Engineer: The target is ApaG from Pseudomonas paraeruginosa: MSDTQHQVNVRVDTRYLPEQSAPEQNRFAFAYTVTIENRGEVSAQLLSRHWIITDGDGRTQEVRGAGVVGEQPLIAPGAQHTYTSGTVLATRVGSMRGSYQMLGSDGVAFDAAIPVFRLAVPGALH

The starting minibinder has 64 residues: QDAEFDIPYSPAILKALKKLAKGLSVTFKKDGDKLTVTFAKKDAKKGRKVMKKVAKEHRVFGLA

In silico complex, binder last:
């Protein structure tokens, strides 16, 4: 509990999107719903995202960009922000991880970690 | 603050975006099956409306 001011929790739910996938073309689409909860003591604005996307062959992609789904939400203490986005993998399984670049109302910049989560076609590898 | 979106690429989605975003300051970056759409700060609010319409019409990432 060394930094009570800047505590942001990130949890992710995923689902496979068969209608947006084309397995014969090695295209596997997934949605991910992210809930970002400010458990700290200051408001925190999400400025940018950093994603590391790893496919089932171990190939990685990095994505950096402003905001999430066109927004840079300001999240008050005790509040949360939820959004859904997606990605396409060339393999039936993979993973994502990363961070959000946050700015506290106290002027302090910090990262909110996105713990690694799996993307998998149902019935594929665990 | 610019408004940036990651969506699936398809020729139909890009065509719809170019039509609906006509006159707005927008850029498109294609990377295989992914499309990054960025609206300049001055057009961010209009851009969010465009993206909501495209997402509904093309069922982007299973969103209604």
């Amino acid at each position: 509990m060394s930094d009570t001011q800047h505590q942001v929790n990130v949890r992710v739910d995923t689902r496979y999107l068969p209608e947006q996938s084309a397995p014969e073309q090695n295209r596997f689409a997934f949605a991910y719903t992210v809930t970002i909860e400010n458990r700290g003591e200051v408001s925190a604005q999400l400025l940018s995202r950093h994603w590391i996307i790893t496919d089932g062959d171990g190939r990685t992609q990095e994505v950096r960009g402003a905001g999430v789904v066109g927004e840079q939400p300001l999240i008050a203490p005790g509040a949360q922000h939820t959004y859904t986005s997606g990605t396409v993998l060339a393999t039936r399984v993979g993973s994502m991880r990363g961070s959000y670049q946050m700015l506290g109302s106290d002027g302090v910049a910090f990262d909110a970690a996105i713990p690694v989560f799996r993307l998998a076609v149902p019935g594929a590898l665990h | 603050q610019d408004a940036e979106f990651d969506i699936p690429y398809s020729p139909a989605i890009l065509k719809a975006l170019k039509k609906l975003a006509k006159g707005l300051s927008v850029t498109f970056k294609k990377d295989g099956d992914k499309l990054t759409v960025t609206f300049a700060k001055k057009d961010a609010k209009k851009g969010r409306k465009v993206m909501k319409k495209v997402a509904k019409e093309h069922r982007v990432f299973g969103l209604a």

Where does it sit?

Analyst: Its first strand lies against target V69 and G70 and pairs acidic side chains with target R49. Its tail reaches target Q20 and the strand from T84 to T87. Every structure and binding verdict here comes from computation rather than experiment.

Engineer: Take A to Q at position 3 and D to V at 33. A3 rests on target G70; D33 touches target V88 and forms a salt bridge with R27. Is predicted binding tighter or looser?

Analyst: Far looser, with no reliable pose. Losing the charge pair or crowding the strand could be responsible.

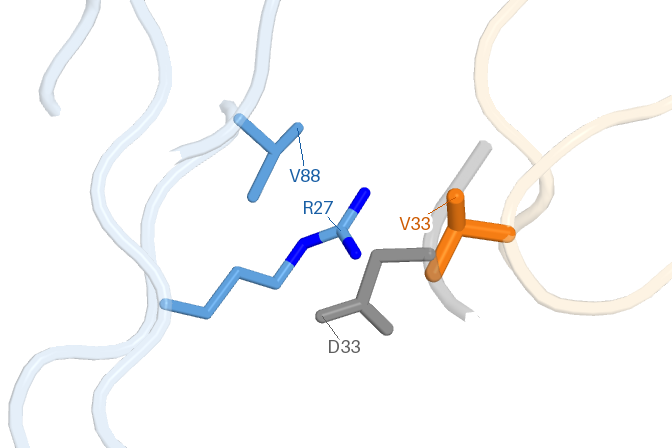
D to V at 33 beside target R27 and V88, with the old side chain gray, the new orange and target residues blue. Here and below, any dashes link polar atoms that lie close in one sampled model; some don't hold up in repeat predictions, and the text doesn't count them.

Engineer: E to P at 4 and D to F at 6? Both acids pair with target R49, and E4 shares a backbone hydrogen bond with target G70. Stronger or weaker?

Analyst: Much weaker, as modelled, with no dependable placement. Neither replacement can form a salt bridge, and proline may distort the strand.

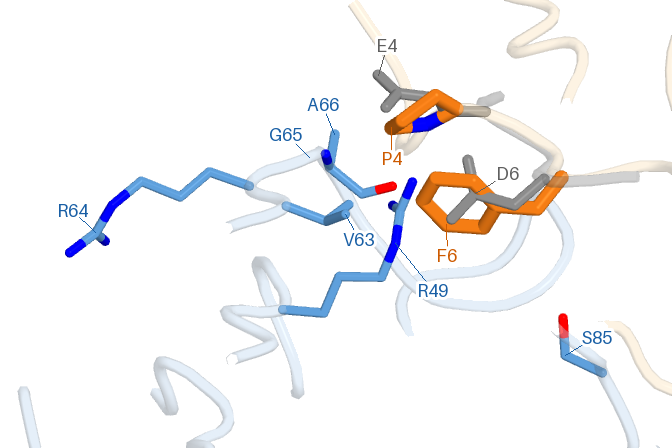
E to P at 4 and D to F at 6 on the earlier pose, near target R49 and G65.

Engineer: A to G at 3 and F to M at 61? A3 touches target G70, and F61 covers target S85 to T87. Does binding suffer?

Analyst: Yes, badly, in the prediction. The pose is uncertain; both replacements are more flexible and may pack less firmly.

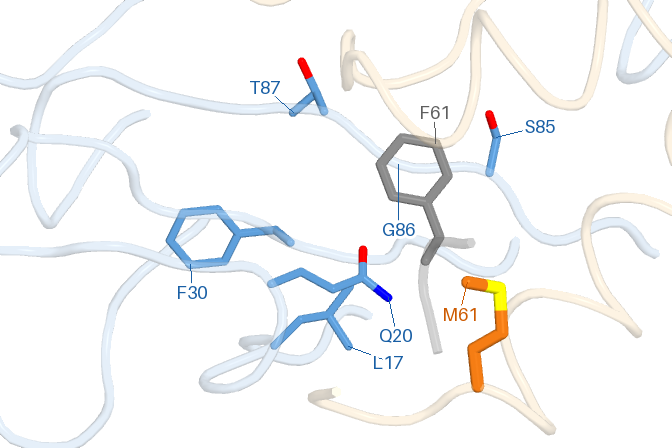
F to M at 61 on the earlier pose, near target S85, G86 and T87.

Engineer: D to E at 33 and R to G at 48? D33 pairs with target R27, while R48, on the binder's second helix, hydrogen-bonds to target G70's backbone. More or less avid?

Analyst: Far less avid, by prediction, without a clear pose. Glutamate keeps the charge, so I suspect the lost arginine, though neither mutation is isolated.

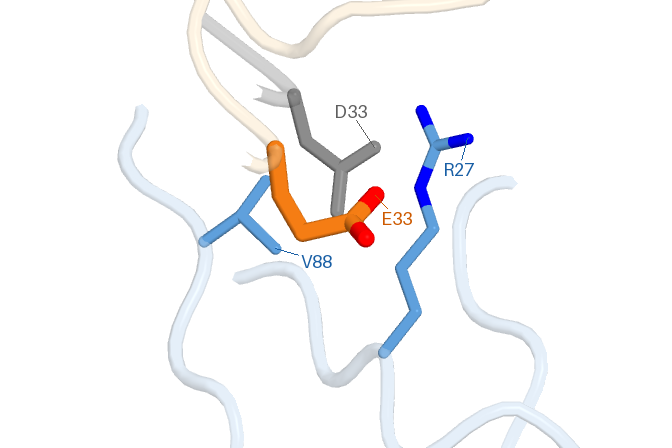
D to E at 33 beside target R27 and V88.

Engineer: E to L at 4 and R to Q at 59? E4 pairs with target R49, and R59's backbone bonds to target Q20. Tighter or looser?

Analyst: Predicted looser, and the placement is unresolved. Leucine cannot keep the salt bridge, which may matter in the starting pose.

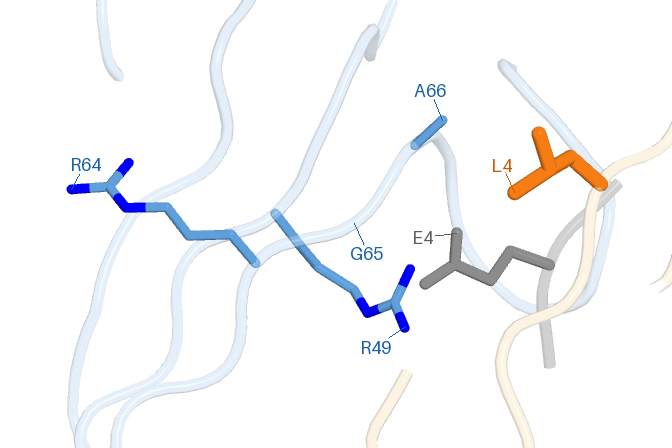
E to L at 4 near target R49 and G65.

Engineer: R to K at 59 and G to F at 62? R59 bonds to target Q20, and G62 only grazes target R15, L17 and Q20. Stronger or weaker?

Analyst: Much stronger, as computed, so this mutant becomes the incumbent. The pose shifts: F62 packs against target V69, and its backbone bonds to S85 and G86. Binder K59 keeps its bond, L63 and A64 gain contacts, and E4 loses its salt bridge. The ring plausibly anchors a floppy tail, but the mutations share the credit.

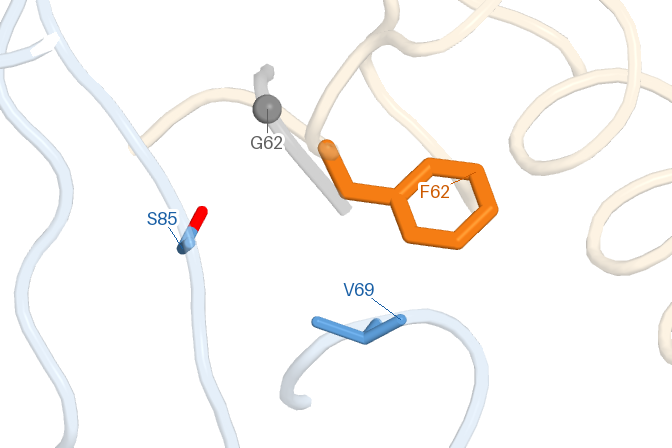
G to F at 62 near target V69 and S85, with the old binder overlaid on the new pose.

Engineer: From there, A to I at 3 and K to A at 19? A3 touches target G70; K19, on the first helix, has no lasting contact. Does that hurt?

Analyst: Yes, predicted binding suffers. I3 only brushes G70, A19 stays unengaged, and the tail's contacts rearrange. A branched side chain may fit poorly against that backbone.

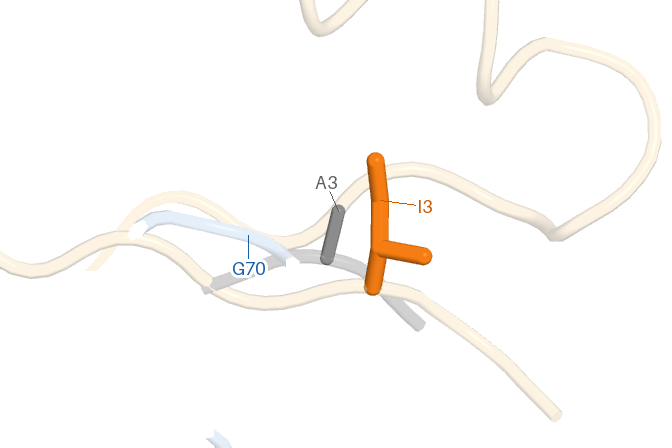
A to I at 3 beside target G70.

Engineer: E to T at 4 and A to L at 64? E4's backbone bonds to target G70; A64 touches target Y32 and W51. More or less avid?

Analyst: Less avid, as modelled. L64 reaches target I53, V63, T87 and M96, but T4 loses the backbone bond. Extra hydrophobic contact may not compensate for a loosened strand.

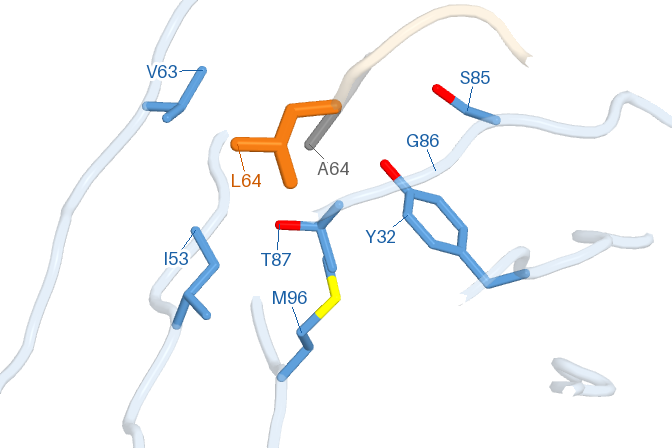
A to L at 64 among target Y32, I53, V63 and M96.

Engineer: S to T at 10 and F to P at 62? S10 has no steady partner; F62 lies against target V69. Tighter or looser?

Analyst: Looser, by prediction. T10 stays unengaged and P62 keeps the same partners, but the backbone bonds of binder L63 and A64 change. Proline's rigidity may reposition the tail.

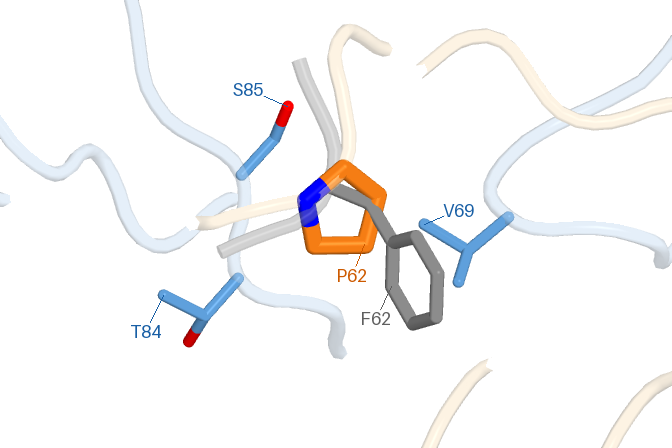
F to P at 62 near target V69, T84 and S85.

Engineer: F to Y at 61 and F to M at 62? F61 now touches target L17, A31 and T84; F62 touches target V69 and bonds to S85 and G86. Stronger or weaker?

Analyst: Predicted weaker. Y61 adds a hydrogen bond to target R15, but M62 loses the G86 bond and binder L63 its bond to S85. Backbone pairing may outweigh the added polar contact.

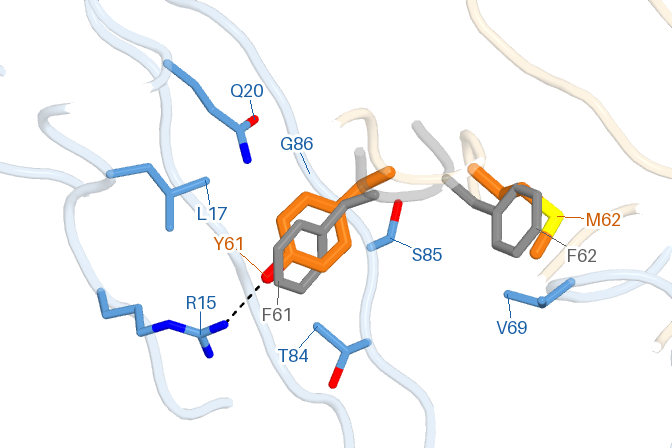
F to Y at 61 and F to M at 62 near target R15, V69 and G86.

Engineer: A to I at 3 with K to E at 52? A3 meets target G70, and K52 has no regular contact. Does binding suffer?

Analyst: It does, as computed. E52 stays off the interface and I3 again only skims G70. The repeat suggests this position needs something small.

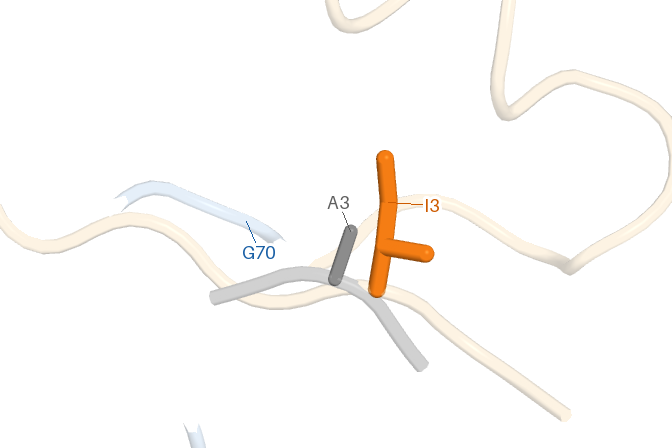
A to I at 3 next to target G70.

Engineer: E to A at 4 and F to Q at 5? E4 bonds to target G70, and F5 covers target V69 and G70. More or less avid?

Analyst: Far less avid, in the prediction. Q5 bonds to V69's backbone, but A4 disengages and binder D6 loses its salt bridge to target R49. Losing the ring's nonpolar packing may unseat the strand.

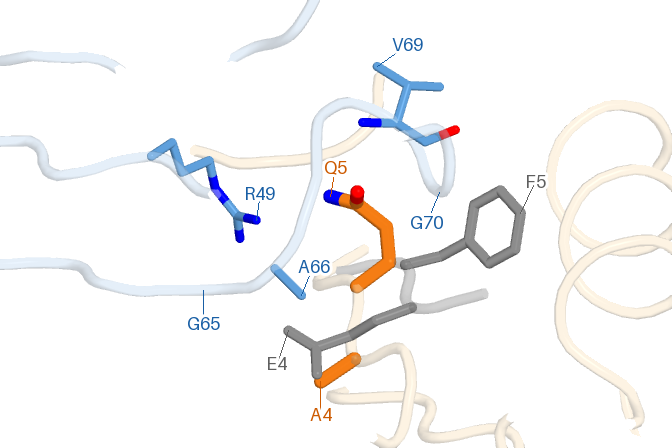
E to A at 4 and F to Q at 5 near target R49, V69 and G70.

Engineer: R to M at 48 and F to G at 61? R48 contacts target G70 and E71; F61 contacts target L17, A31 and T84. Tighter or looser?

Analyst: Predicted far looser, with no trustworthy pose. Removing a hydrogen-bond donor and a ring probably weakens separate anchors at once.

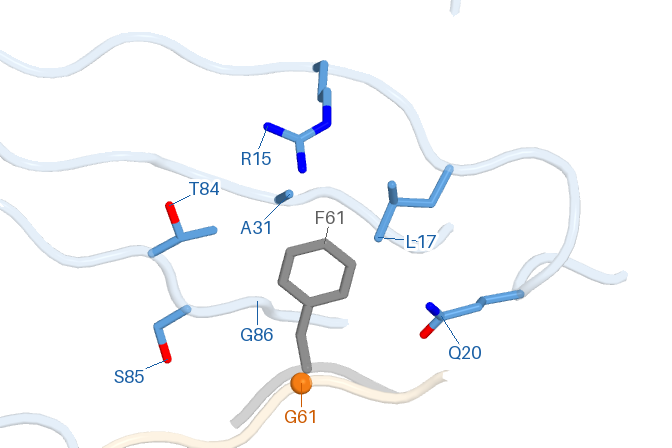
F to G at 61 on the earlier pose, near target L17, A31 and T84.

Engineer: S to T at 10 and A to D at 64? S10 is unengaged; A64 touches target Y32 and W51, with backbone bonds to R49 and G86. Stronger or weaker?

Analyst: Stronger, as modelled, and both mutations join the incumbent. D64 forms a salt bridge with target R49 and hydrogen bonds with W51, V69, Y83 and S85. T10 still lacks a steady contact, so placing an acid beside that arginine is the likelier cause.

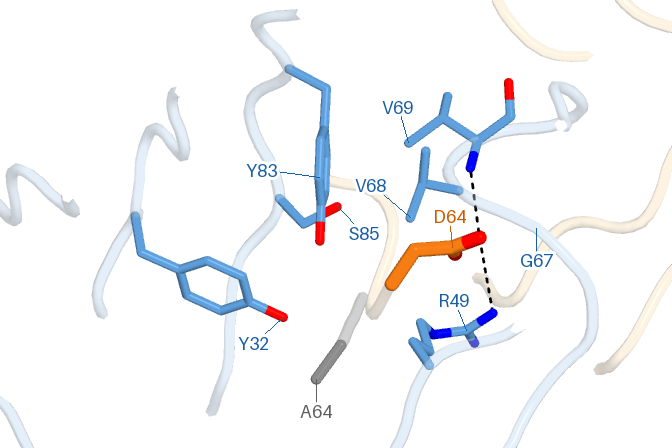
A to D at 64 among target R49, V69, Y83 and S85.

Engineer: L to A at 63 and D to K at 64? L63 only grazes the target around S85, while D64 pairs with target R49. Does that hurt?

Analyst: Yes, predicted binding drops sharply. A63's backbone bonds to S85, while K64 lies against target Y32, I53 and V63 without the salt bridge. A positive charge probably suits R49's surroundings poorly.

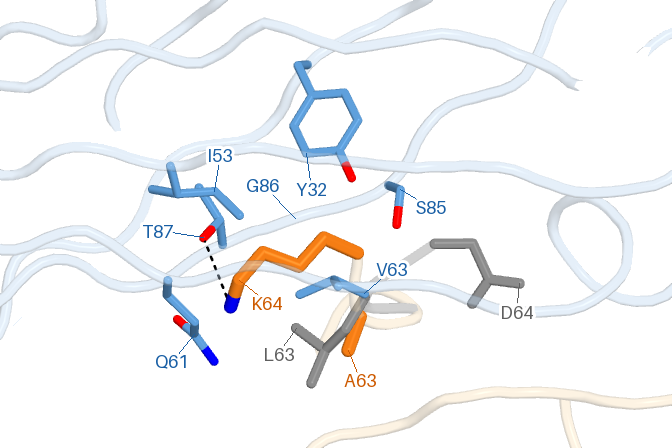
L to A at 63 and D to K at 64 near target Y32, I53, V63 and S85.

Engineer: K to E at 49 and F to L at 61? Binder K49 has no stable contact; F61 touches target L17, Q20, A31, T84 and S85. More or less avid?

Analyst: About equally avid, by prediction, so the incumbent stays. E49 remains unengaged, and L61 contacts target A31, S85 and G86. Leucine apparently supplies enough hydrophobic bulk.

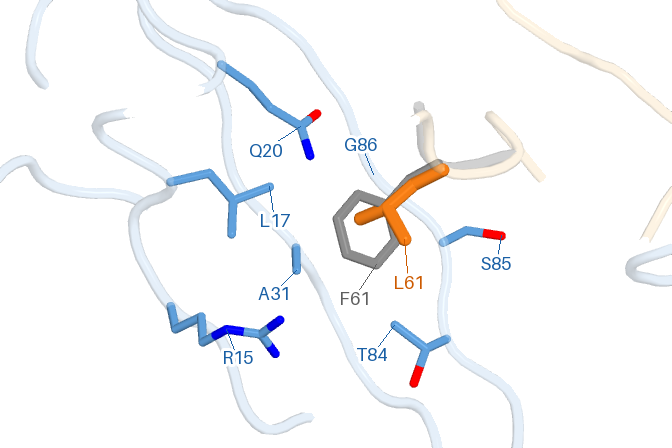
F to L at 61 near target A31, S85 and G86.

Engineer: D to L at 6 and F to H at 61? D6 pairs with target R49, and F61 occupies the patch around target A31. Tighter or looser?

Analyst: Far looser, as computed, with no settled placement. The lost charge and the more polar ring could both contribute.

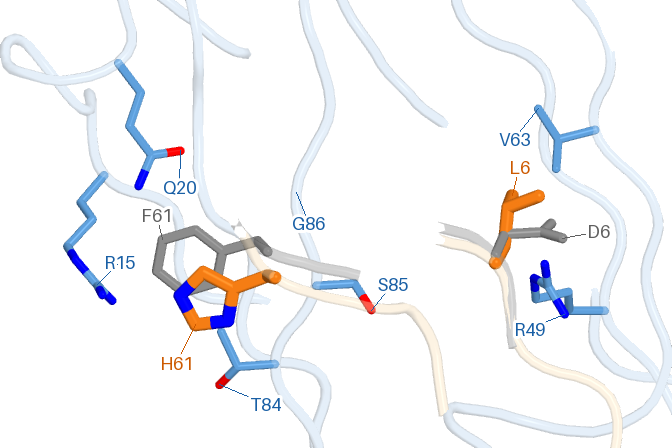
D to L at 6 and F to H at 61 on the earlier pose, near target R49 and T84.

Engineer: R to F at 48 and F to Y at 62? R48 bonds to target G70; F62 rests on target V69. Stronger or weaker?

Analyst: Predicted much weaker, with no convincing pose. Phenylalanine cannot replace arginine's hydrogen bond, and tyrosine's hydroxyl may fit badly, but their effects cannot be separated.

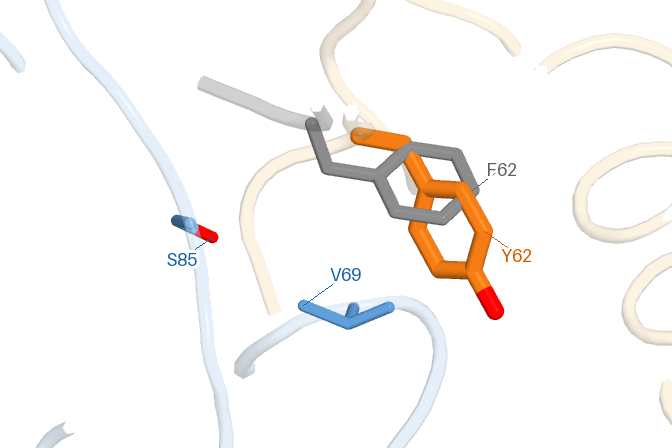
F to Y at 62 on the earlier pose, near target V69 and S85.

Engineer: Which design is best overall?

Analyst: The one carrying S to T at 10, R to K at 59, G to F at 62 and A to D at 64. It has a confidently modelled interface and is predicted to bind far better than the start: QDAEFDIPYTPAILKALKKLAKGLSVTFKKDGDKLTVTFAKKDAKKGRKVMKKVAKEHKVFFLD

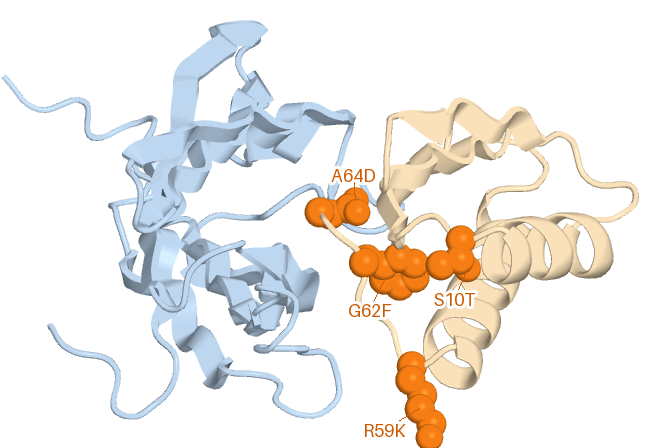
The final complex, with the target pale blue, the binder pale orange and mutated side chains as orange spheres.

Engineer: What does this target want from a binder?

Analyst: The predictions favor a strand against target V69 and G70, with a small alanine at binder position 3, glutamate at 4 and a nonpolar ring at 5, supported by a hydrogen bond from arginine at 48. They favor acids at 6 and 64, both paired with target R49. In the tail, they favor phenylalanine or leucine at 61 and phenylalanine at 62, whose backbone bonds to target S85 and G86.

They disfavor bulk at 3, a polar residue at 5, glycine or histidine at 61, lysine at 64, and losing binder D6 or R48. Because the mutations come in pairs, each single-position preference remains an inference.